The target was a Toprim domain-containing protein from a Thermoproteota archaeon.

Target sequence: MTQIKDHPRHRNRISFLTKEKLEEIMDWAKALSELAAEESCTIIVEGQRDMSSLRSLGVKGNYEFVREIIQSLKEGLQDEFNGHTYVILTDFDREGKLLHLNLKTMLSSLGAKIIEWPRTRYLKLGLPPKIEEAYNFVSKRRNK

Starting nanobody, numbered sequentially along its chain: EVQLVESGGGLVQAGGSLRLSCVASGITSGLFNMAWYRQPPGNERDWVATIGEVSTKYADSVKGRFTVSRDNAKNTLYLQMNSLEPEDTATYYCWDKFRGIWGQGTLVTVSS

Backbone model:
């Protein structure tokens, strides 16, 4: 809200999330945590800051980094992917979208199953395109 | 620098048990994603088990017989192997998935 006539100065303000939006985000985190608790389901992220952000948001589960996946493939260690399920939460910038497509293609060719709803729902929740920023985004906009 | 050292291998009769250890040195924060692999004589390395933060995965050939565990206070990964079969004969390696580092291996021989 901008008050032009009466009040000259606007503070740097962050709009709080509505109760409904916050509940949608928390429900997403809970549903993903339940999915990731399955023995064969792993969340792939780009780095430690992404993992820390999602954990702080309440997403529990097994995490692997893109570099771990790439290292295993370089070593010829492909057996563990067959019959296992992955969720890919790389960033939503151009580079992260390419990583998602490439990982999805490679892992699917090795017999892995890719579950897409956590990724496709993430942006619809209004969360930042960089996964590492998700917790801070919510934290700064949470009305206590 | 980080180093992994496996131990606990040896000769065991079929049906017997062994517990392997993999001690990590040069770290203070504990172990993260870890795995066991094995290399049978004259063959490629085969995946045995992976342990993450909340759960484990096992190759079909070892499910129900092998258990992986981790003690981060001691920076140690374990593999409990029960109901051993001659086909389990191999050099067993721990693999630090996060750092991309192998241990030197420990030999397990299962006799009939």
């Amino acid at each position: 809200m901008t008050q032009i006539k009466d009040h000259p100065r606007h503070r740097n303000r962050i709009s709080f999330l509505t109760k409904e939006k916050l509940e949608e985000i928390m429900d997403w985190a809970k549903a993903l945590s339940e999915l990731a608790a399955e023995e064969s389901c792993t969340i792939i992220v780009e780095g430690q800051r992404d993992m820390s952000s999602l954990r702080s948001l309440g997403v529990k589960g097994n995490y692997e980094f893109v570099r771990e996946i790439i290292q295993s493939l370089k070593e010829g260690l492909q057996d563990e992917f067959n019959g296992h399920t992955y969720v890919i939460l790389t960033d939503f910038d151009r580079e992260g979208k390419l990583l998602h497509l490439n990982l999805k293609t490679m892992l699917s060719s090795l017999g892995a199953k890719i579950i897409e709803w956590p990724r496709t729902r993430y942006l619809k929740l209004g969360l930042p395109p960089k996964i590492e920023e998700a917790y801070n985004f919510v934290s700064k906009r949470r009305n206590k | 620098e980080v180093q992994l050292v496996e131990s606990g291998g040896g000769l065991v009769q079929a049906g017997g048990s062994l517990r392997l250890s993999c001690v990590a040195s040069g770290i203070t924060s504990g172990l993260f994603n870890m795995a066991w692999y094995r290399q049978p004589p004259g063959n490629e390395r085969d995946w045995v088990a992976t342990i993450g933060e909340v759960s484990t995965k096992y190759a079909d050939s070892v499910k129900g017989r092998f258990t992986v565990s981790r003690d981060n206070a001691k920076n140690t990964l374990y593999l409990q192997m029960n109901s051993l079969e001659p086909e389990d004969t191999a050099t067993y390696y721990c693999w630090d998935k996060f750092r991309g580092i192998w241990g030197q291996g420990t030999l397990v021989t299962v006799s009939s």

All structures and binding effects described here came from computation rather than measurement.

The first step was N33R, in CDR1 of the nanobody. N33 had hydrogen-bonded to the backbone of target Y63 and to target E68, against which it also packed. The variant's predicted affinity fell far below that of the starting design, which remained the current lead. No reliable bound arrangement emerged, suggesting that arginine was too long to replace a compact polar group, despite the acidic residues nearby.

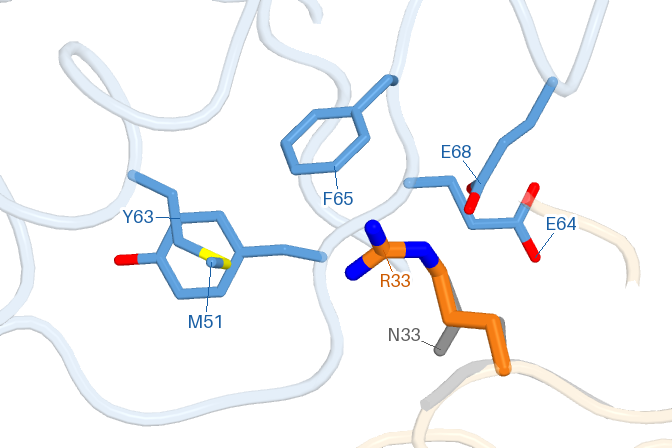
The N33R variant laid onto the earlier pose near target Y63, E64 and E68, with the old side chain gray, the new one orange and target residues blue. Here and below, any dashes link polar atoms that lie close in one sampled model; the discussion ignores those that don't recur across predictions.

G52T added a side chain in CDR2, where glycine had only grazed target N62. Following this swap, the complex showed greatly impaired predicted binding. The threonine hydrogen-bonded to N62, but the backbone hydrogen bonds from binder E53, V54 and S55 to that residue disappeared. Branching so near the main chain probably distorted the loop.

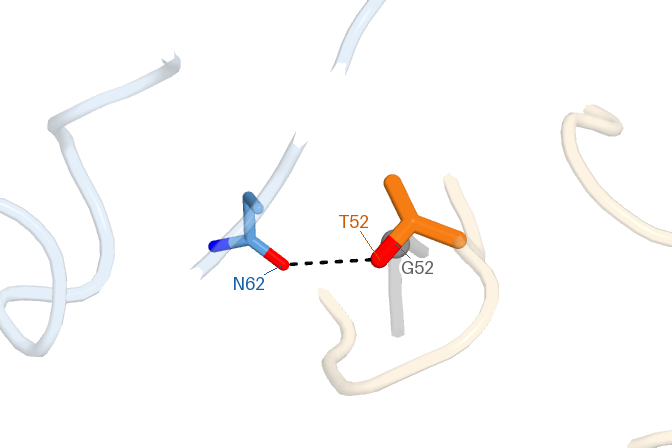
G52T beside target N62.

Next came E53W, at a CDR2 glutamate that formed a salt bridge with target R55 and a backbone hydrogen bond to target N62. Predicted binding deteriorated sharply. The variant could not be placed on the target with confidence, plausibly because a bulky neutral ring could not replace the charge pair.

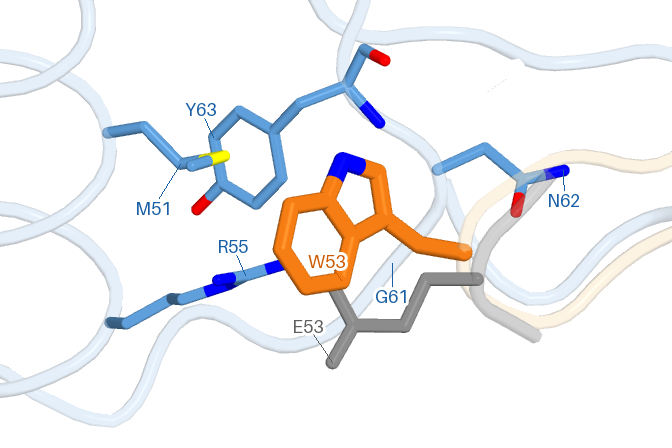
The E53W variant laid onto the earlier pose near target R55 and N62.

In CDR3, K97R exchanged the lysine that formed salt bridges with target E64 and E80. The swap was classed as strongly affinity-reducing in the predictions, and no dependable complex was obtained. Since the positive charge was preserved, the site seemed also to require the shape of lysine, whose tip is smaller than a guanidinium group.

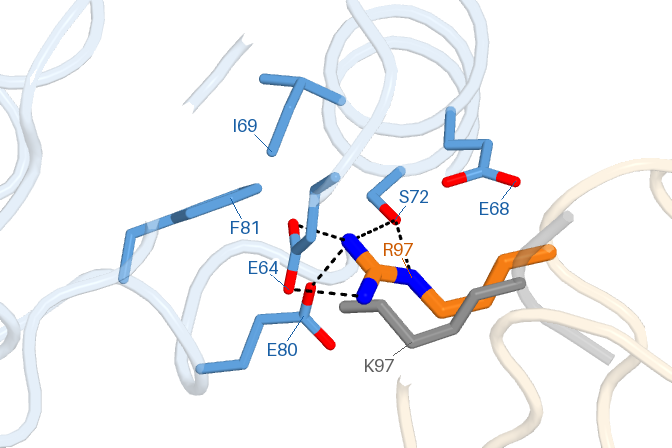
K97R among target E64, E68 and E80.

F32Y added a hydroxyl to the CDR1 ring that rested on target M51 and F65. Predicted affinity stayed about level, and the current lead kept its phenylalanine. The tyrosine still packed on F65 and hydrogen-bonded to target R55 and the backbone of target Y63, but no longer packed on M51. The polar gains may simply have offset the hydrophobic loss.

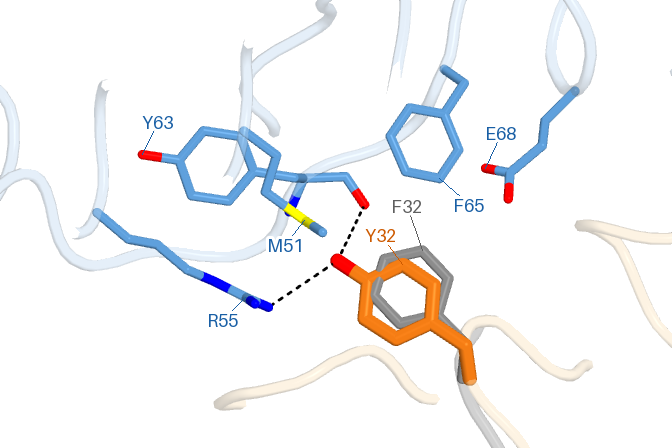
F32Y with target M51, R55, Y63 and F65.

K97H returned to the binder lysine paired with target E64 and E80. The modelled complex showed severely impaired binding, and its geometry was uncertain. Histidine is shorter and mostly uncharged at neutral pH, so it probably could not sustain the salt bridges.

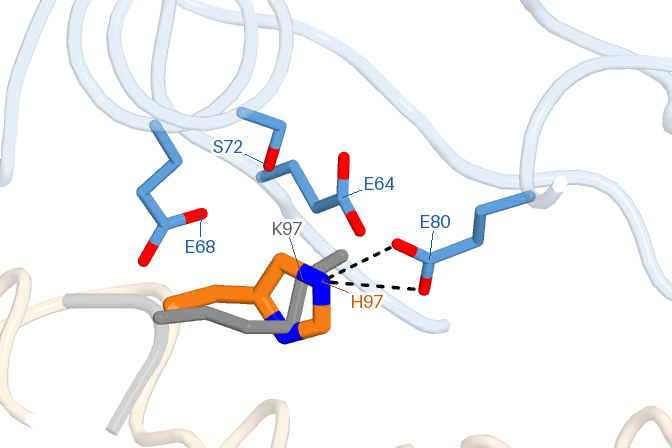
K97H near target E64 and E80.

F98L altered a CDR3 residue that lay against target F65, R67 and E68, with a backbone hydrogen bond to E68. Predicted binding improved, and the variant became the current lead. Leucine kept the packing on F65 and E68 but not on R67. The contacts alone did not explain the gain, though a smaller hydrophobic group may have let the loop settle more comfortably.

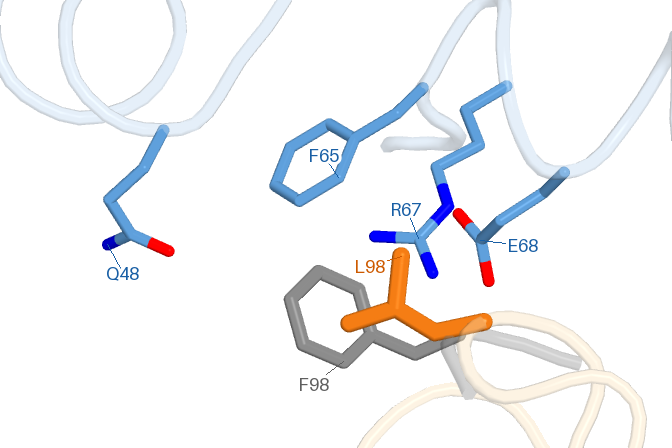
F98L against target F65, R67 and E68.

On that background, G52N replaced the CDR2 glycine at the edge of target N62. The swap was predicted to enhance affinity and was carried forward. Asparagine packed on N62 and hydrogen-bonded to target E64, while binder T50 gained packing on target E80 and binder W102 a hydrogen bond to target E75. Unlike threonine, asparagine branches farther from the backbone, which probably let it reach a polar partner without straining the loop.

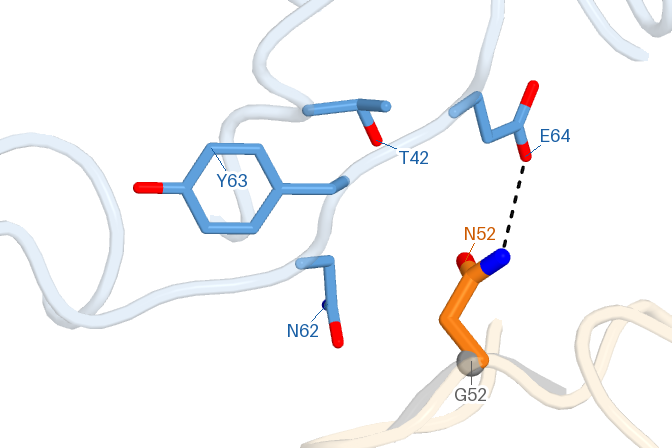
G52N with target N62 and E64.

E53L put a hydrophobic side chain in place of the binder glutamate paired with target R55. Predicted affinity fell steeply relative to the current lead, and no convincing binding mode was found. Leucine is much smaller than tryptophan, so bulk alone seemed unlikely to explain the sensitivity of this position.

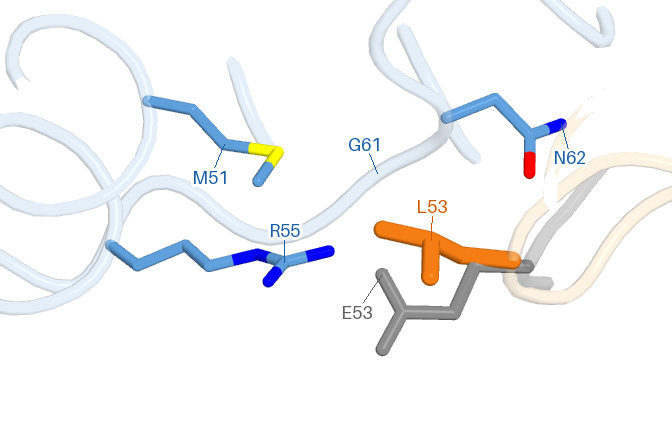
The E53L variant laid onto the earlier pose near target R55 and N62.

L98F restored the original CDR3 ring, now alongside binder N52. The leucine had packed on target F65 and E68, with backbone hydrogen bonds to target E68 and Q71. After the reversion, the complex showed much weaker predicted binding. Phenylalanine packed on target F65 and R67, and its backbone bonded to R67 instead. Binder F32 also lost target E68, binder T50 its packing on target E80, and binder K57 its hydrogen bond to target T42. The larger ring apparently disturbed the fit well beyond its own site.

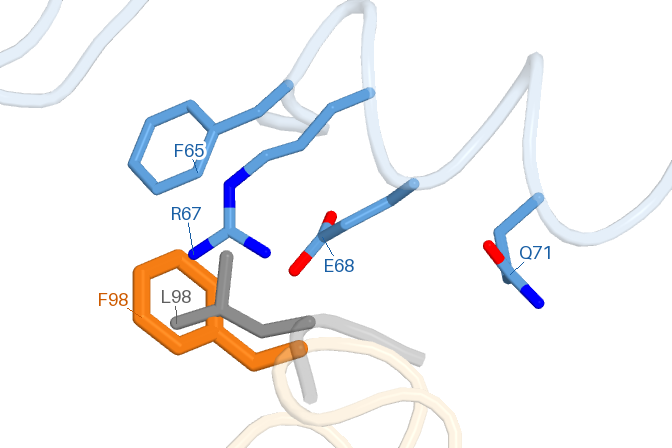
L98F with target F65, R67, E68 and Q71.

K97A trimmed the binder lysine, which by now packed on target E68 and made a backbone hydrogen bond to target Q71 besides bridging target E64 and E80. Computed binding deteriorated greatly, leaving no trustworthy placement. A methyl group offers neither charge nor reach, and together with the arginine and histidine results this pointed to a specific need for lysine.

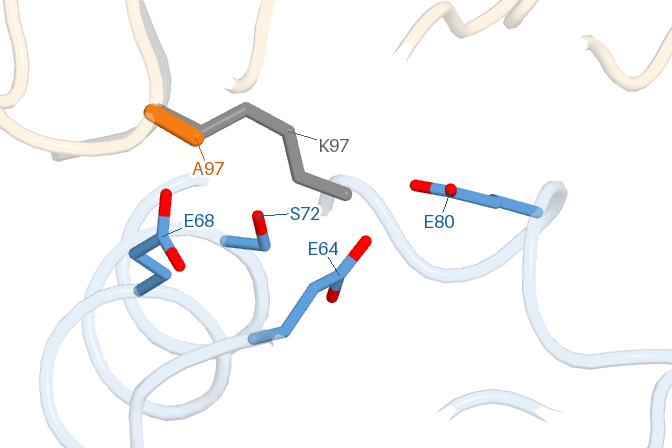
The K97A variant laid onto the earlier pose near target E64, E68 and E80.

E53Y tried a polar aromatic residue in place of the binder's salt bridge to target R55. The predictions classed it as strongly affinity-reducing, with no well-defined complex. A neutral hydroxyl on a rigid ring was presumably a poor substitute for a carboxylate.

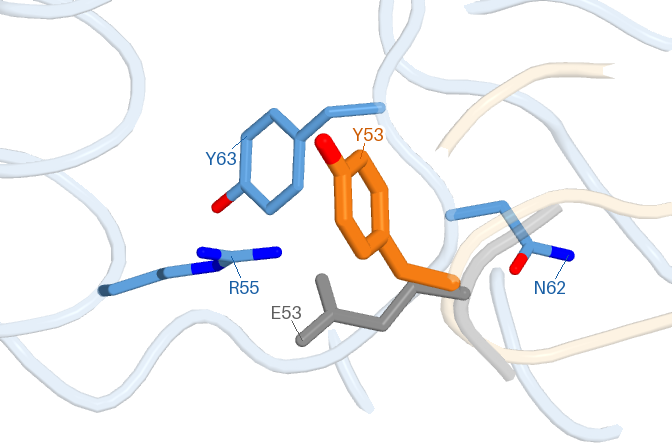
The E53Y variant laid onto the earlier pose near target R55, N62 and Y63.

E53D shortened the same binder side chain, the partner of target R55, by one methylene. Predicted affinity dropped far below that of the current lead. The salt bridge survived, but binder W47 lost its packing on target H84, and binder N52 and K57 lost their hydrogen bonds to target E64 and T42, respectively. Reaching R55 with a shorter arm may have pulled CDR2 out of position, implying that length mattered as well as charge.

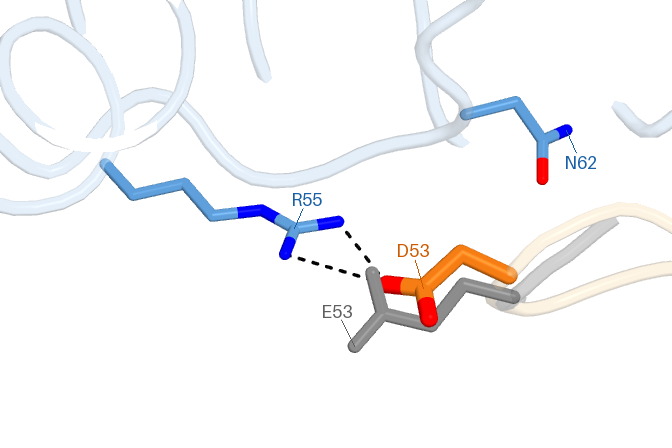
D53 of the E53D variant with target R55 and N62.

S55K lengthened a CDR2 serine that hydrogen-bonded to target N62 through both side chain and backbone. The resulting complex showed markedly impaired predicted binding. Lysine packed on target A37 and N62 and bonded to the backbone of A37, but kept only its backbone hydrogen bond to N62. Binder W47 lost packing on target D79, and binder K57 its bond to target T42. The new contacts apparently did not compensate for losing the short hydroxyl link and unsettling the neighbours.

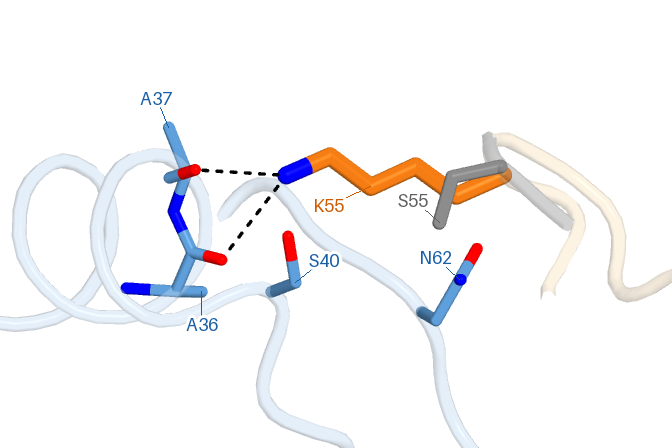
S55K with target A37 and N62.

K57R changed a CDR2 lysine that hydrogen-bonded to target T42, formed a salt bridge with target E80 and packed on target H84. Binding was predicted to improve, and this variant became the current lead. Arginine gave up T42 but kept the salt bridge, packed on E80 and H84, and hydrogen-bonded to H84 and the E80 backbone. Binder Y37 and W95 gained hydrogen bonds to target E80 and S72, respectively, although binder W47 lost packing on target D79 and H84. The broad guanidinium group, unsuited to binder position 97, could probably engage several acceptors at once here.

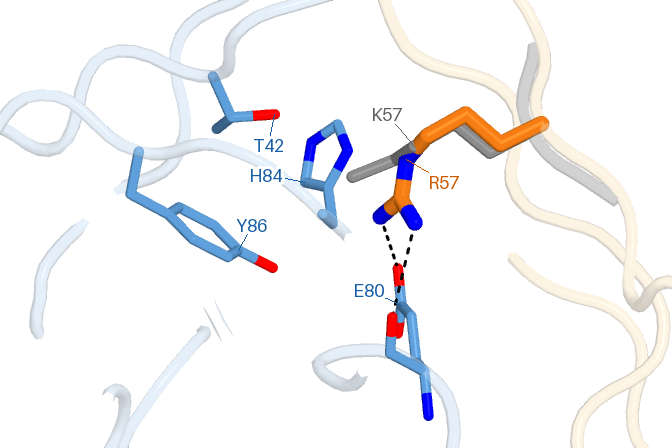
K57R with target T42, E80 and H84.

W95K replaced the CDR3 tryptophan that lay across target Q71, E75 and L77 and hydrogen-bonded to target S72. The swap was classed as affinity-reducing in the model. Lysine kept only the bond to S72, and the nanobody shifted. Binder N33 gained hydrogen bonds to target N62 and E64, and binder Y37 packed on target E80, but binder F32 came away from target M51, F65 and E68. The flat indole had probably helped to fix the binder's orientation.

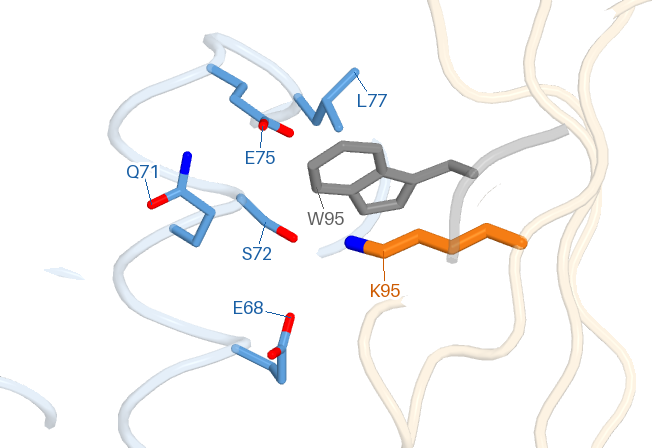
W95K with target Q71, S72, E75 and L77.

F32D put an acid in place of the CDR1 ring that packed on target M51, F65 and E68. Predicted affinity fell relative to the current lead. Aspartate made no lasting contact with the target, probably being too short and polar for this patch and repelled by E68. Given that tyrosine had been tolerated, the ring seemed to be the useful feature.

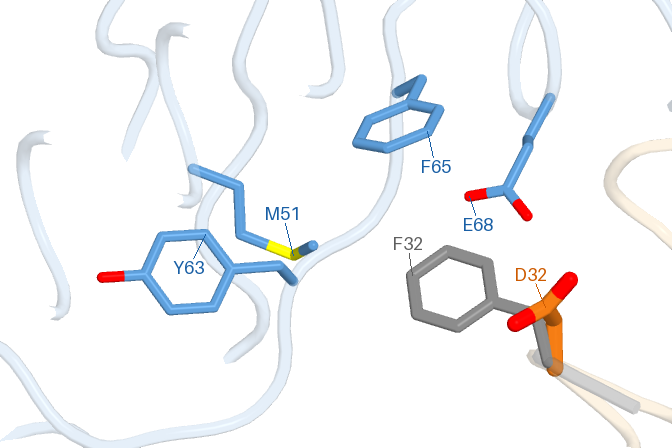
F32D near target M51, F65 and E68.

R57L removed the binder arginine that packed and hydrogen-bonded against target E80 and H84 and formed a salt bridge with E80. Following the swap, modelled binding was greatly impaired. The nanobody moved, leaving leucine against target S72. Binder Y37 and W95 lost their hydrogen bonds to target E80 and S72, and binder V54 its packing on target N62. A long, positively charged side chain, lysine or preferably arginine, appeared necessary to hold this side of the interface in place.

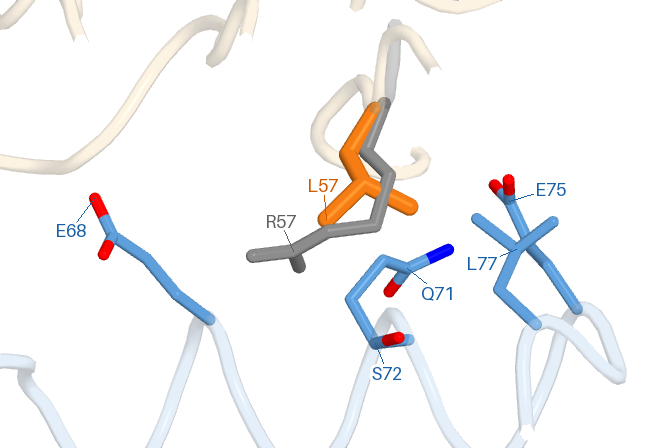
R57L, with the old binder laid onto the new pose, near target Q71, S72 and E75.

The best design overall carried G52N, K57R and F98L. It was predicted to bind far better than the starting nanobody, with a confidently modelled interface.

Its sequence: EVQLVESGGGLVQAGGSLRLSCVASGITSGLFNMAWYRQPPGNERDWVATINEVSTRYADSVKGRFTVSRDNAKNTLYLQMNSLEPEDTATYYCWDKLRGIWGQGTLVTVSS

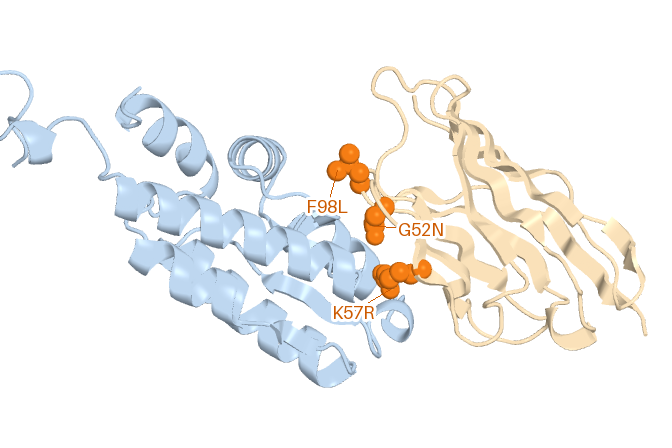
The whole final complex, with the target pale blue, the binder pale orange and the side chains that differ from the start shown as orange spheres.

For this target, the predictions favored charged side chains matched in shape as well as sign. The binder needed lysine at 97 for target E64 and E80, and glutamate at 53 for target R55, while arginine served best at 57 against target E80 and H84. Around target N62, Y63, E64 and E68, compact polar residues were preferred: N33, N52 and S55 of the binder, with the CDR2 backbone free to hydrogen-bond to N62. Packing was best supplied by phenylalanine or tyrosine at binder position 32 and leucine at 98, both against target F65, and by tryptophan at 95 across target Q71, E75 and L77.

The predictions argued against long basic residues at binder positions 33 and 55, threonine at 52, phenylalanine at 98, charged replacements for the rings at 32 and 95, and neutral replacements at 53, 57 and 97. Even the conservative swaps E53D and K97R were strongly disfavored, so preserving a charge was not enough to preserve predicted binding.